Side-chain substitutions in a minibinder for a Hint domain-containing protein

A methionine on a helix near the end of the target chain marks this binding site, meeting side chains from both the first and third helices of the binder. The target is a Hint domain-containing protein from Roseobacteraceae, and the binder is an 86-residue minibinder. All structures here are computed, as is every verdict on whether binding rises, falls or holds steady; nothing is measured.

Target sequence: MTSPLLPHQRRLSATERMPVTAVQRFARAGDRPRRDLPMMRRMEVAALNADFSIQEQSFAVPQTEVFERAVSGFARGTVLATPNGPVAIEDLLPGDMVQSSQGPQRVRWIGSAAIMPDQALPGSMLDGLIRVTAEAFGVGRPGSDVVLGPGAAILHNPPQFRAATGEGHVLTPVQDFIDGVSVFKVTPPSAVKIYHLMLDRHAAVQAGGLEVESYHPGSGAVGRMGENAQRLFMSLFPFLTHPRDFGALGFPRVELEMLEGLRVG

Starting binder sequence: MKIEDYFEKYGPEAIAYAREEWKEVFAAFKAKHGLSPDTSEDDVDSDGLSPEERLARRRELNRLRIDVFLRAVVANMKAERAELRQ

A model of the two together, with the target as the first chain:
């Protein structure tokens, strides 16, 4: 077992970029001391080593968006397409192959946590899951109901995006599709295990015929973290040495509201 | 939602890519509608339009803003891919 963090090197990449997703509140140094233990969550990580062995570790991570997104893909029981037939997310291991939007790919990393959605702390994104009913996105998409994490995104092919950009496919947060009928939030009364997975290349996997984004923290997201958070976050990915090693996004991420703005006229 | 709100979500790099193209797109929009080159974005619907015409002009302007921004987001993503390949 090696130390997850090396305190002697702290450098933000000059090429890292930050999306502006919320108004940041400034706090003075020491206003939020290390007594934030109630703000921590246990996260389990399984990662594929260079020799194809599996490394498993447990981490205490902050209950903040950047860490919560790393487990916010799929509820336990979600079945993913693989070349050898469907497999539940809880039965996948790093090294297994899954079907993806860019052909079969190896699972590189799986993050998971047990959560209590009805007891989520204020500001936590893990206060519910998203149920997508059969055929919410068309015949067989999905073929039966699936339950996704609040950080999940759907790969789809809106014609207005193709007309504007020349690209065919875009990732849109599943939360944007909530209508109370075909897609809606649920809050289970008991503990739920949730998962996310990372592939060799960022893509979408198939959950019952629905294409759902694989994990990627976002271009520049790591560089915008504070020094201690960045060190802890990178320790979750022992096969990476630099934030750029997450690779490029396989598809653009675009919110539904922006796509709706393109259809005007 | 205003285009500035979208820029806040996608960061300053997306703003940089969109800025130069927007200058030309907005100039063409002003020429199309007979507006002075000095007309600001806030004043594109100031006089002589019915409420329906003002709404249509605002929707057209908003669509152009989003179009330019999304093209910049795609261009930025492609540039990042090219940089990371070697």
């Amino acid at each position: 077992m090696t130390s997850p963090l090396l305190p002697h090197q702290r450098r933000l990449s000059a090429t890292e970029r930050m999306p502006v997703t919320a108004v940041q509140r400034f706090a003075r140094a020491g206003d939020r001391p290390r007594r934030d233990l109630p703000m921590m969550r246990r996260m389990e990580v399984a990662a594929l080593n260079a020799d194809f062995s599996i490394q498993e570790q447990s981490f205490a991570v902050p209950q903040t968006e950047v860490f919560e997104r790393a487990v916010s893909g799929f509820a336990r029981g979600t079945v993913l397409a693989t070349p050898n037939g469907p497999v539940a997310i809880e039965d996948l291991l790093p090294g297994d192959m899954v079907q993806s939007s860019q052909g079969p790919q190896r699972v590189r990393w799986i993050g998971s946590a047990a959560i209590m959605p009805d007891q989520a702390l204020p500001g936590s994104m893990l206060d519910g899951l998203i149920r997508v009913t059969a055929e919410a996105f068309g015949v067989g998409r999905p073929g039966s109901d699936v339950v996704l994490g609040p950080g999940a995104a759907i790969l789809h092919n809106p014609p207005q995006f193709r007309a504007a950009t020349g690209e065919g496919h875009v990732l849109t947060p599943v939360q944007d599709f909530i209508d109370g009928v075909s897609v809606f939030k649920v809050t289970p009364p008991s503990a739920v295990k949730i998962y996310h997975l990372m592939l060799d290349r960022h893509a979408a996997v198939q959950a019952g015929g629905l294409e759902v984004e694989s994990y990627h923290p976002g271009s520049g997201a790591v560089g915008r973290m504070g020094e201690n958070a960045q060190r802890l976050f990178m320790s979750l990915f022992p096969f990476l040495t630099h934030p750029r090693d997450f690779g490029a996004l396989g598809f653009p991420r675009v919110e539904l509201e922006m796509l709706e703005g393109l259809r005007v006229g | 939602m205003k285009i500035e709100d979208y820029f806040e979500k996608y960061g300053p790099e997306a703003i940089a890519y969109a800025r130069e193209e927007w200058k030309e797109v907005f100039a063409a929009f002003k020429a199309k509608h007979g507006l002075s080159p000095d007309t600001s974005e806030d004043d594109v619907d100031s006089d002589g339009l019915s409420p329906e015409e003002r709404l249509a002009r605002r929707r057209e302007l908003n669509r152009l803003r989003i179009d330019v921004f999304l093209r910049a987001v795609v261009a930025n993503m492609k540039a990042e891919r090219a940089e990371l390949r070697q």

At the start, the binder's third helix runs from target Met258 and Leu262, past Phe161 and Glu167, to the target loop around Ala248. Its first helix reaches target Arg253, Glu255 and Met258. Each round compares a variant with the working design, meaning the best design so far.

Round 1. R81Q: keep or toss, binding-wise? Prediction: keep; binding improves. Binder Arg81, on the third helix, rests against target Ala248 and hydrogen-bonds to the backbone of Leu249 and Gly250. Glutamine, shorter and neutral but still a hydrogen-bond donor, retains the Ala248 and Leu249 interactions and lets go of Gly250. The binder also shifts, bringing its Val74 against target Pro252 and its Lys78 more snugly against target Glu167. The benefit may come from this reseating of the helix. R81Q enters the working design.

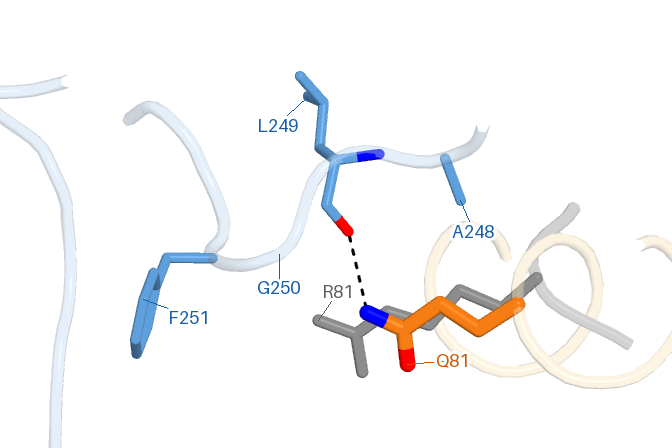
R81Q, with the old side chain in gray, the new one in orange, and target Ala248, Leu249, Gly250 and Phe251 in blue. Throughout, dashed lines are the polar contacts of just the one model drawn; the text goes by what most predictions agree on, which may be fewer bonds.

Round 2. A quick check on L84A: gain, loss, or wash? Prediction: a large loss. Binder Leu84, at the end of the third helix, lies against target Gly247 and Ala248. With alanine there, the binder has no reliable placement on the target. Such small target residues offer little side chain of their own, so the binder probably has to supply the reach and nonpolar surface, and a methyl group falls short. Leu84 stays.

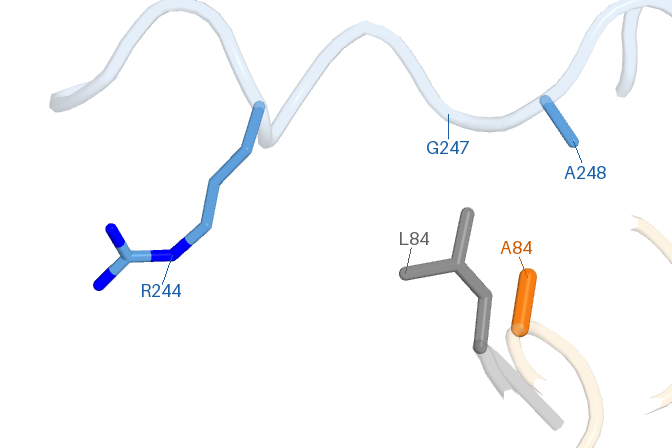
L84A beside target Arg244, Gly247 and Ala248.

Round 3. Should the K78N variant be considered a downgrade from the working design? Prediction: yes, a severe downgrade. Binder Lys78, on the third helix, lies along target Glu167 and forms a salt bridge with it. Asparagine is shorter and uncharged, and the variant cannot be positioned with confidence. Losing both the positive charge and the length that delivers it is the likely cause. The working design keeps Lys78.

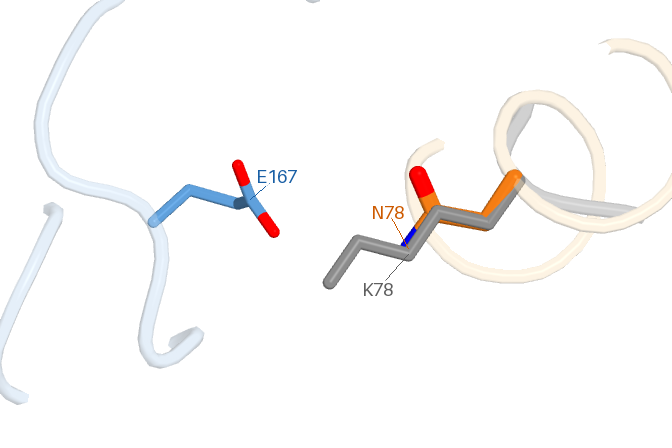
K78N laid onto the earlier design's pose, next to target Glu167.

Round 4. Do K78D and E80R together leave binding unchanged? Prediction: no, binding goes down sharply. In the working design, Lys78 pairs with target Glu167, while binder Glu80, on the same helix, touches target Ala248. The variant gives no dependable complex from which to read new contacts. Aspartate at 78 would face Glu167 with a like charge, a plausible source of trouble. Since replacing Lys78 alone is already very costly, this round says little about E80R. Neither substitution is kept.

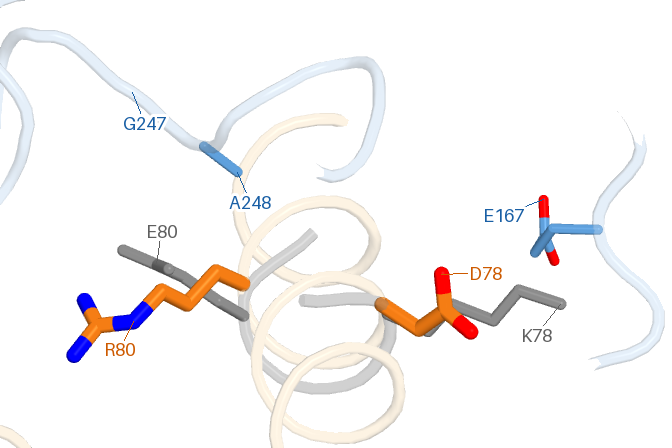
K78D and E80R laid onto the earlier design's pose, with target Glu167, Gly247 and Ala248.

Round 5. Any binding penalty from L70V with R71V? Prediction: yes, a penalty. Binder Leu70, midway along the third helix, nestles among target Phe161, Val254, Met258 and Leu262, whereas the shorter valine reaches only Phe161 and Leu262. Binder Arg71 leans on target Ala164 and Thr165, but its replacement merely grazes Ala164. The binder's position shifts as well. Thinner coverage of the target probably explains the result, although the cost cannot be divided between the substitutions. Both are dropped.

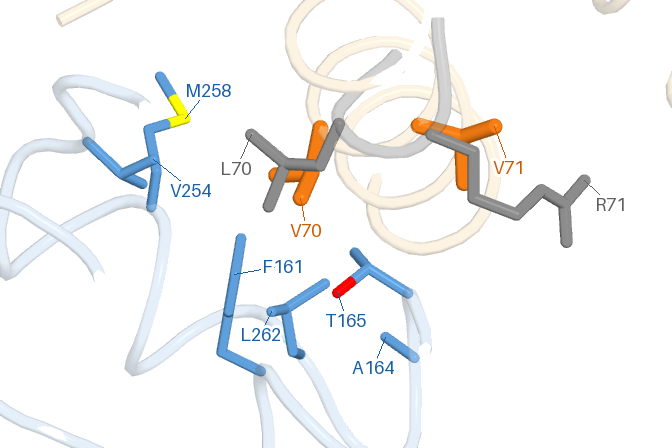
L70V and R71V among target Phe161, Ala164, Thr165, Val254, Met258 and Leu262.

Round 6. V74R: keep or toss? Prediction: toss; binding worsens greatly. Binder Val74, on the third helix, fits against target Thr165, Glu167 and Pro252. Arginine might seem a natural partner for the glutamate, yet the variant finds no convincing way to sit on the target. A likely reading is that this spot suits a compact side chain and cannot easily house a long, charged one. Val74 remains.

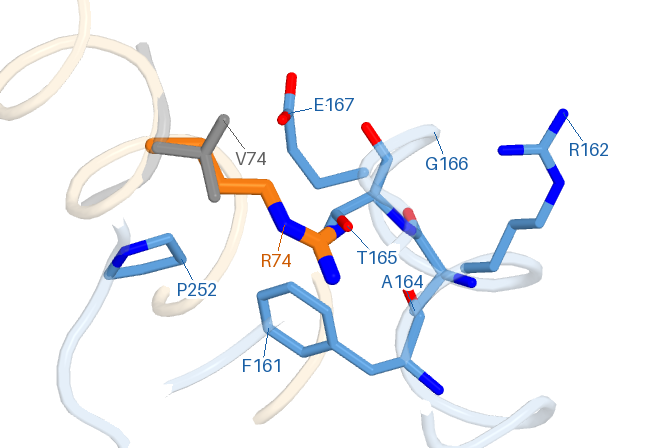
V74R laid onto the earlier design's pose, with target residues including Phe161, Thr165, Glu167 and Pro252.

Round 7. A quick check on D67E: gain, loss, or wash? Prediction: a gain. Binder Asp67, on the third helix, only brushes target Ala164 and Leu262. Glutamate carries the same charge on a chain one carbon longer and settles against Leu262. A turn along the helix, binder Arg71 gains a hydrogen bond to the backbone of target Ala164. With charge held constant, extra reach seems to be what helps. D67E is carried forward.

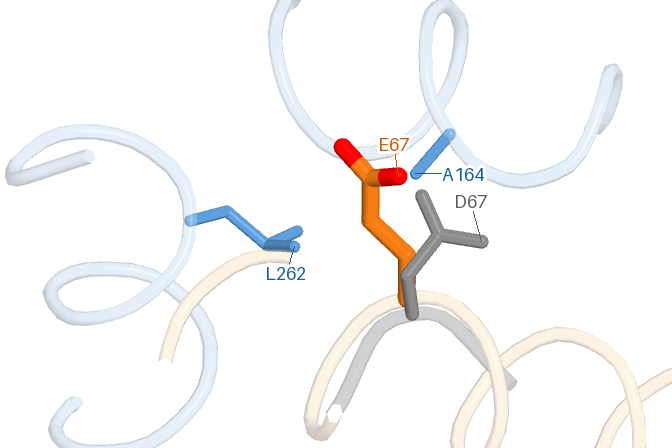
D67E beside target Ala164 and Leu262.

Round 8. Should we regard the I66V variant as a downgrade from the working design? Prediction: no, essentially a lateral move. Binder Ile66, on the third helix, contacts target Met258, Gly261 and Leu262, and valine meets the same residues. Both side chains are nonpolar and branch close to the backbone, so isoleucine's extra carbon appears dispensable here. The working design retains Ile66.

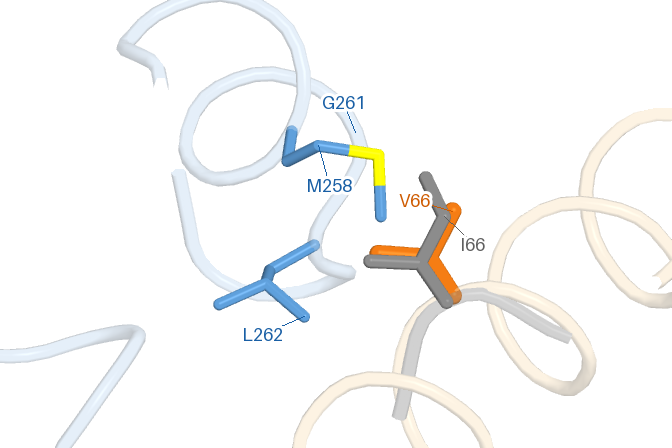
I66V beside target Met258, Gly261 and Leu262.

Round 9. Does Y10V leave binding unchanged? Prediction: yes, about unchanged. Binder Tyr10, on the first helix, hydrogen-bonds to the backbone of target Arg253. Valine has no hydroxyl and makes no lasting contact with the target. The bond evidently adds little, perhaps because water can satisfy the same groups nearly as well. With nothing gained, Tyr10 stays.

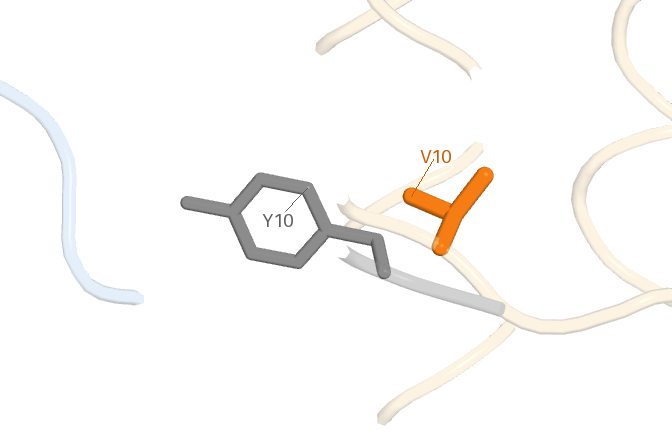
Y10V, with the old binder laid onto the new pose and no target residue near enough to draw.

Round 10. Any binding penalty from Y6A with R63Y? Prediction: none to speak of, and no bonus either. On the first helix, binder Tyr6 touches target Met258, a contact that alanine gives up. On the third, binder Arg63 meets target Leu262, while tyrosine spreads across Gly261, Leu262 and Arg263. Binder Glu67 trades its contact with target Leu262 for a salt bridge to target Arg263, and binder Arg71 settles against target Ala164. Gains and losses may cancel, or each substitution may matter little. Neither is carried forward.

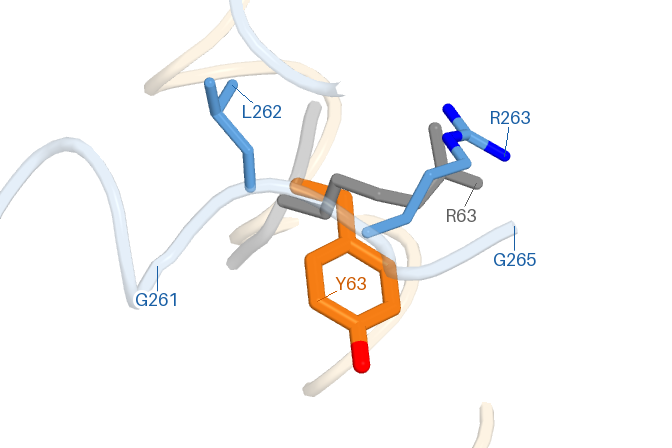
R63Y beside target Gly261, Leu262, Arg263 and Gly265.

Round 11. E60R with R71Y: keep or toss, binding-wise? Prediction: toss; binding worsens. Both positions lie on the third helix. Binder Glu60 only skims target Gly265, and arginine there finds no stable partner. Binder Arg71 hydrogen-bonds to the backbone of target Ala164 and rests on Thr165, whereas tyrosine keeps just a faint touch with Thr165. The binder shifts, and its Glu67 leaves target Leu262. The contacts suggest that a rigid ring is a poor stand-in for the flexible Arg71, but the charge reversal at 60 could contribute too. Both substitutions are set aside.

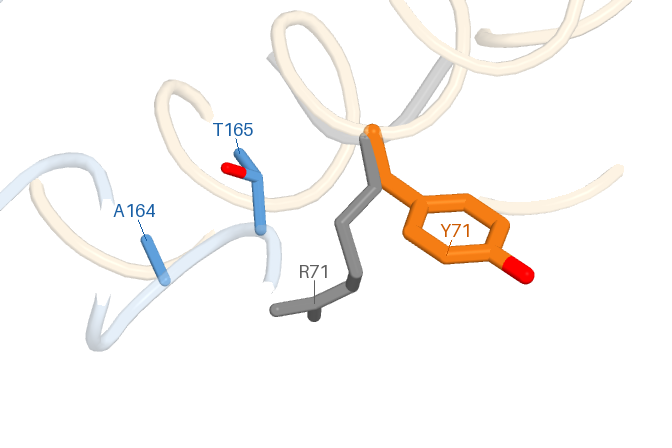
R71Y beside target Ala164 and Thr165.

Round 12. A quick check on F7E with R85G: gain, loss, or wash? Prediction: a gain. Binder position 7, on the first helix, makes no sustained target contact as either phenylalanine or glutamate. Nor does Arg85 in the binder's tail, and glycine there hardly reaches target Arg201. The new interactions appear next door: binder Glu8 hydrogen-bonds through its backbone to target Arg224, and binder Gln86 bonds to the backbone of target Ala248. Glycine may free the tail to approach, and a more negative binder may suit the nearby target arginines, but neither substitution can be credited alone. Both join the working design.

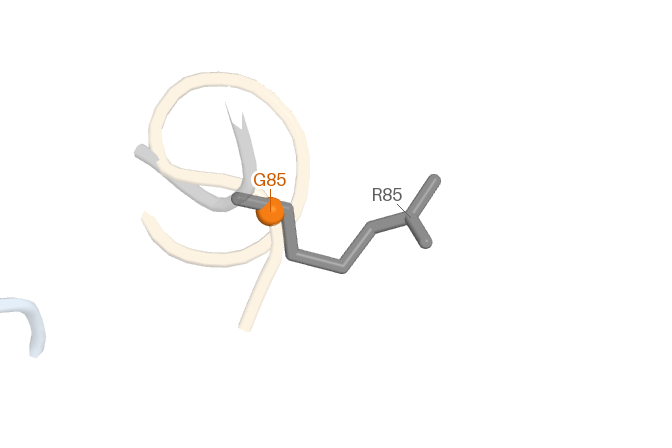
R85G, with no target residue near enough to draw.

Round 13. Should the variant with L70Q and E80W be considered a downgrade from the working design? Prediction: yes, a severe one. Binder Leu70 fills the nonpolar patch formed by target Phe161, Val254, Met258 and Leu262. Farther along the third helix, binder Glu80 hydrogen-bonds to target Ser219 and touches Ala248. After the substitutions, no trustworthy binding arrangement emerges. Glutamine would put a polar amide into an oily patch, and tryptophan would replace a carboxylate with a bulky ring, so either could be responsible. Leu70 and Glu80 stay.

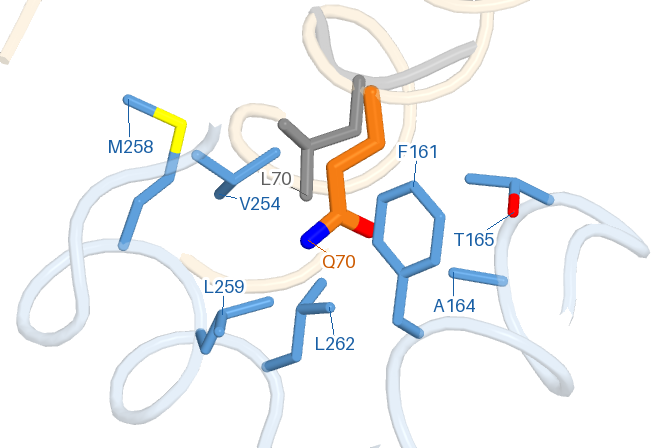
L70Q laid onto the earlier design's pose, with target residues including Phe161, Val254, Met258 and Leu262.

Round 14. Do K9E and F69I together leave binding unchanged? Prediction: no, binding goes up. Binder Lys9, on the first helix, forms a salt bridge with target Glu255, and glutamate instead places a negative charge near that acid. On the third helix, binder Phe69 lies against target Met258, as does the isoleucine replacing it. These contacts do not explain the improvement. Isoleucine might fit the methionine better, but neither substitution is tested alone. Both are carried forward.

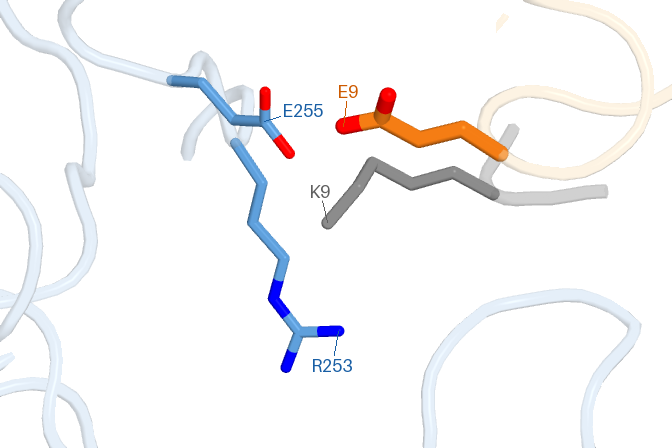
K9E beside target Arg253 and Glu255.

Round 15. Any binding penalty from R71S with V74Y? Prediction: yes, a penalty. On the third helix, serine loses binder Arg71's hydrogen bond to the backbone of target Ala164 and only grazes Ala164 and Thr165. Binder Val74 contacts target Phe161, Thr165 and Glu167, while tyrosine engages just Glu167, lying against it and hydrogen-bonding to it. Binder Lys78 loses both its close contact and its salt bridge with that glutamate. The ring may be displacing the lysine, although the loss of Arg71 may share the blame. Neither substitution is kept.

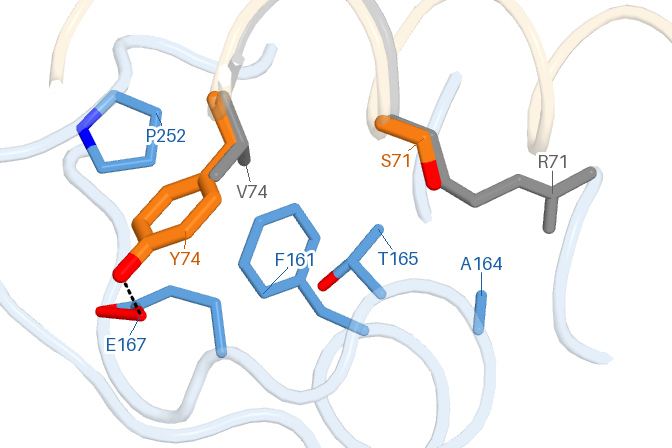
V74Y and R71S with target Phe161, Ala164, Thr165, Glu167 and Pro252.

The best design overall is the working design from round 14, which carries F7E, K9E, D67E, F69I, R81Q and R85G. It is predicted to bind far better than the start, and its interface is modelled with confidence.

Final binder sequence: MKIEDYEEEYGPEAIAYAREEWKEVFAAFKAKHGLSPDTSEDDVDSDGLSPEERLARRRELNRLRIEVILRAVVANMKAEQAELGQ

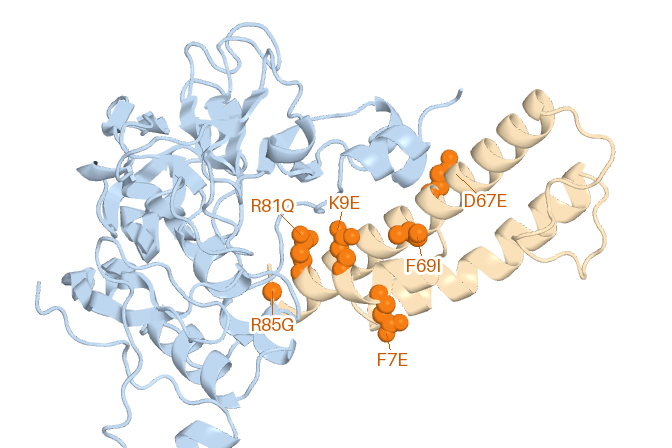
The whole final complex, with the target in pale blue, the binder in pale orange, and side chains that differ from the start as orange spheres.

For this target, the predictions favor a binder whose third helix carries the interface. Nonpolar side chains at binder positions 66, 69 and 70 cover the patch around target Met258, with leucine favored at 70 and either isoleucine or valine serving at 66. Binder Met77 covers target Leu249, Phe251 and Pro252, though it is never varied. The clearest preferences come from single substitutions in the binder: a compact Val74, a long, positive Lys78 facing target Glu167, and a Leu84 large enough to reach target Gly247 and Ala248. Glutamate is likewise preferred to aspartate at binder position 67, and glutamine to arginine at 81.

Paired substitutions give less direct support for keeping binder Arg71 by the backbone of target Ala164, and for the binder combinations Glu7 with Gly85 and Glu9 with Ile69. The first helix appears more forgiving than the third. The predictions argue against shrinking binder Leu84, removing the charge at 78 or crowding position 74, and, more tentatively, against shortening Leu70, making it polar or putting a bulky residue at 80.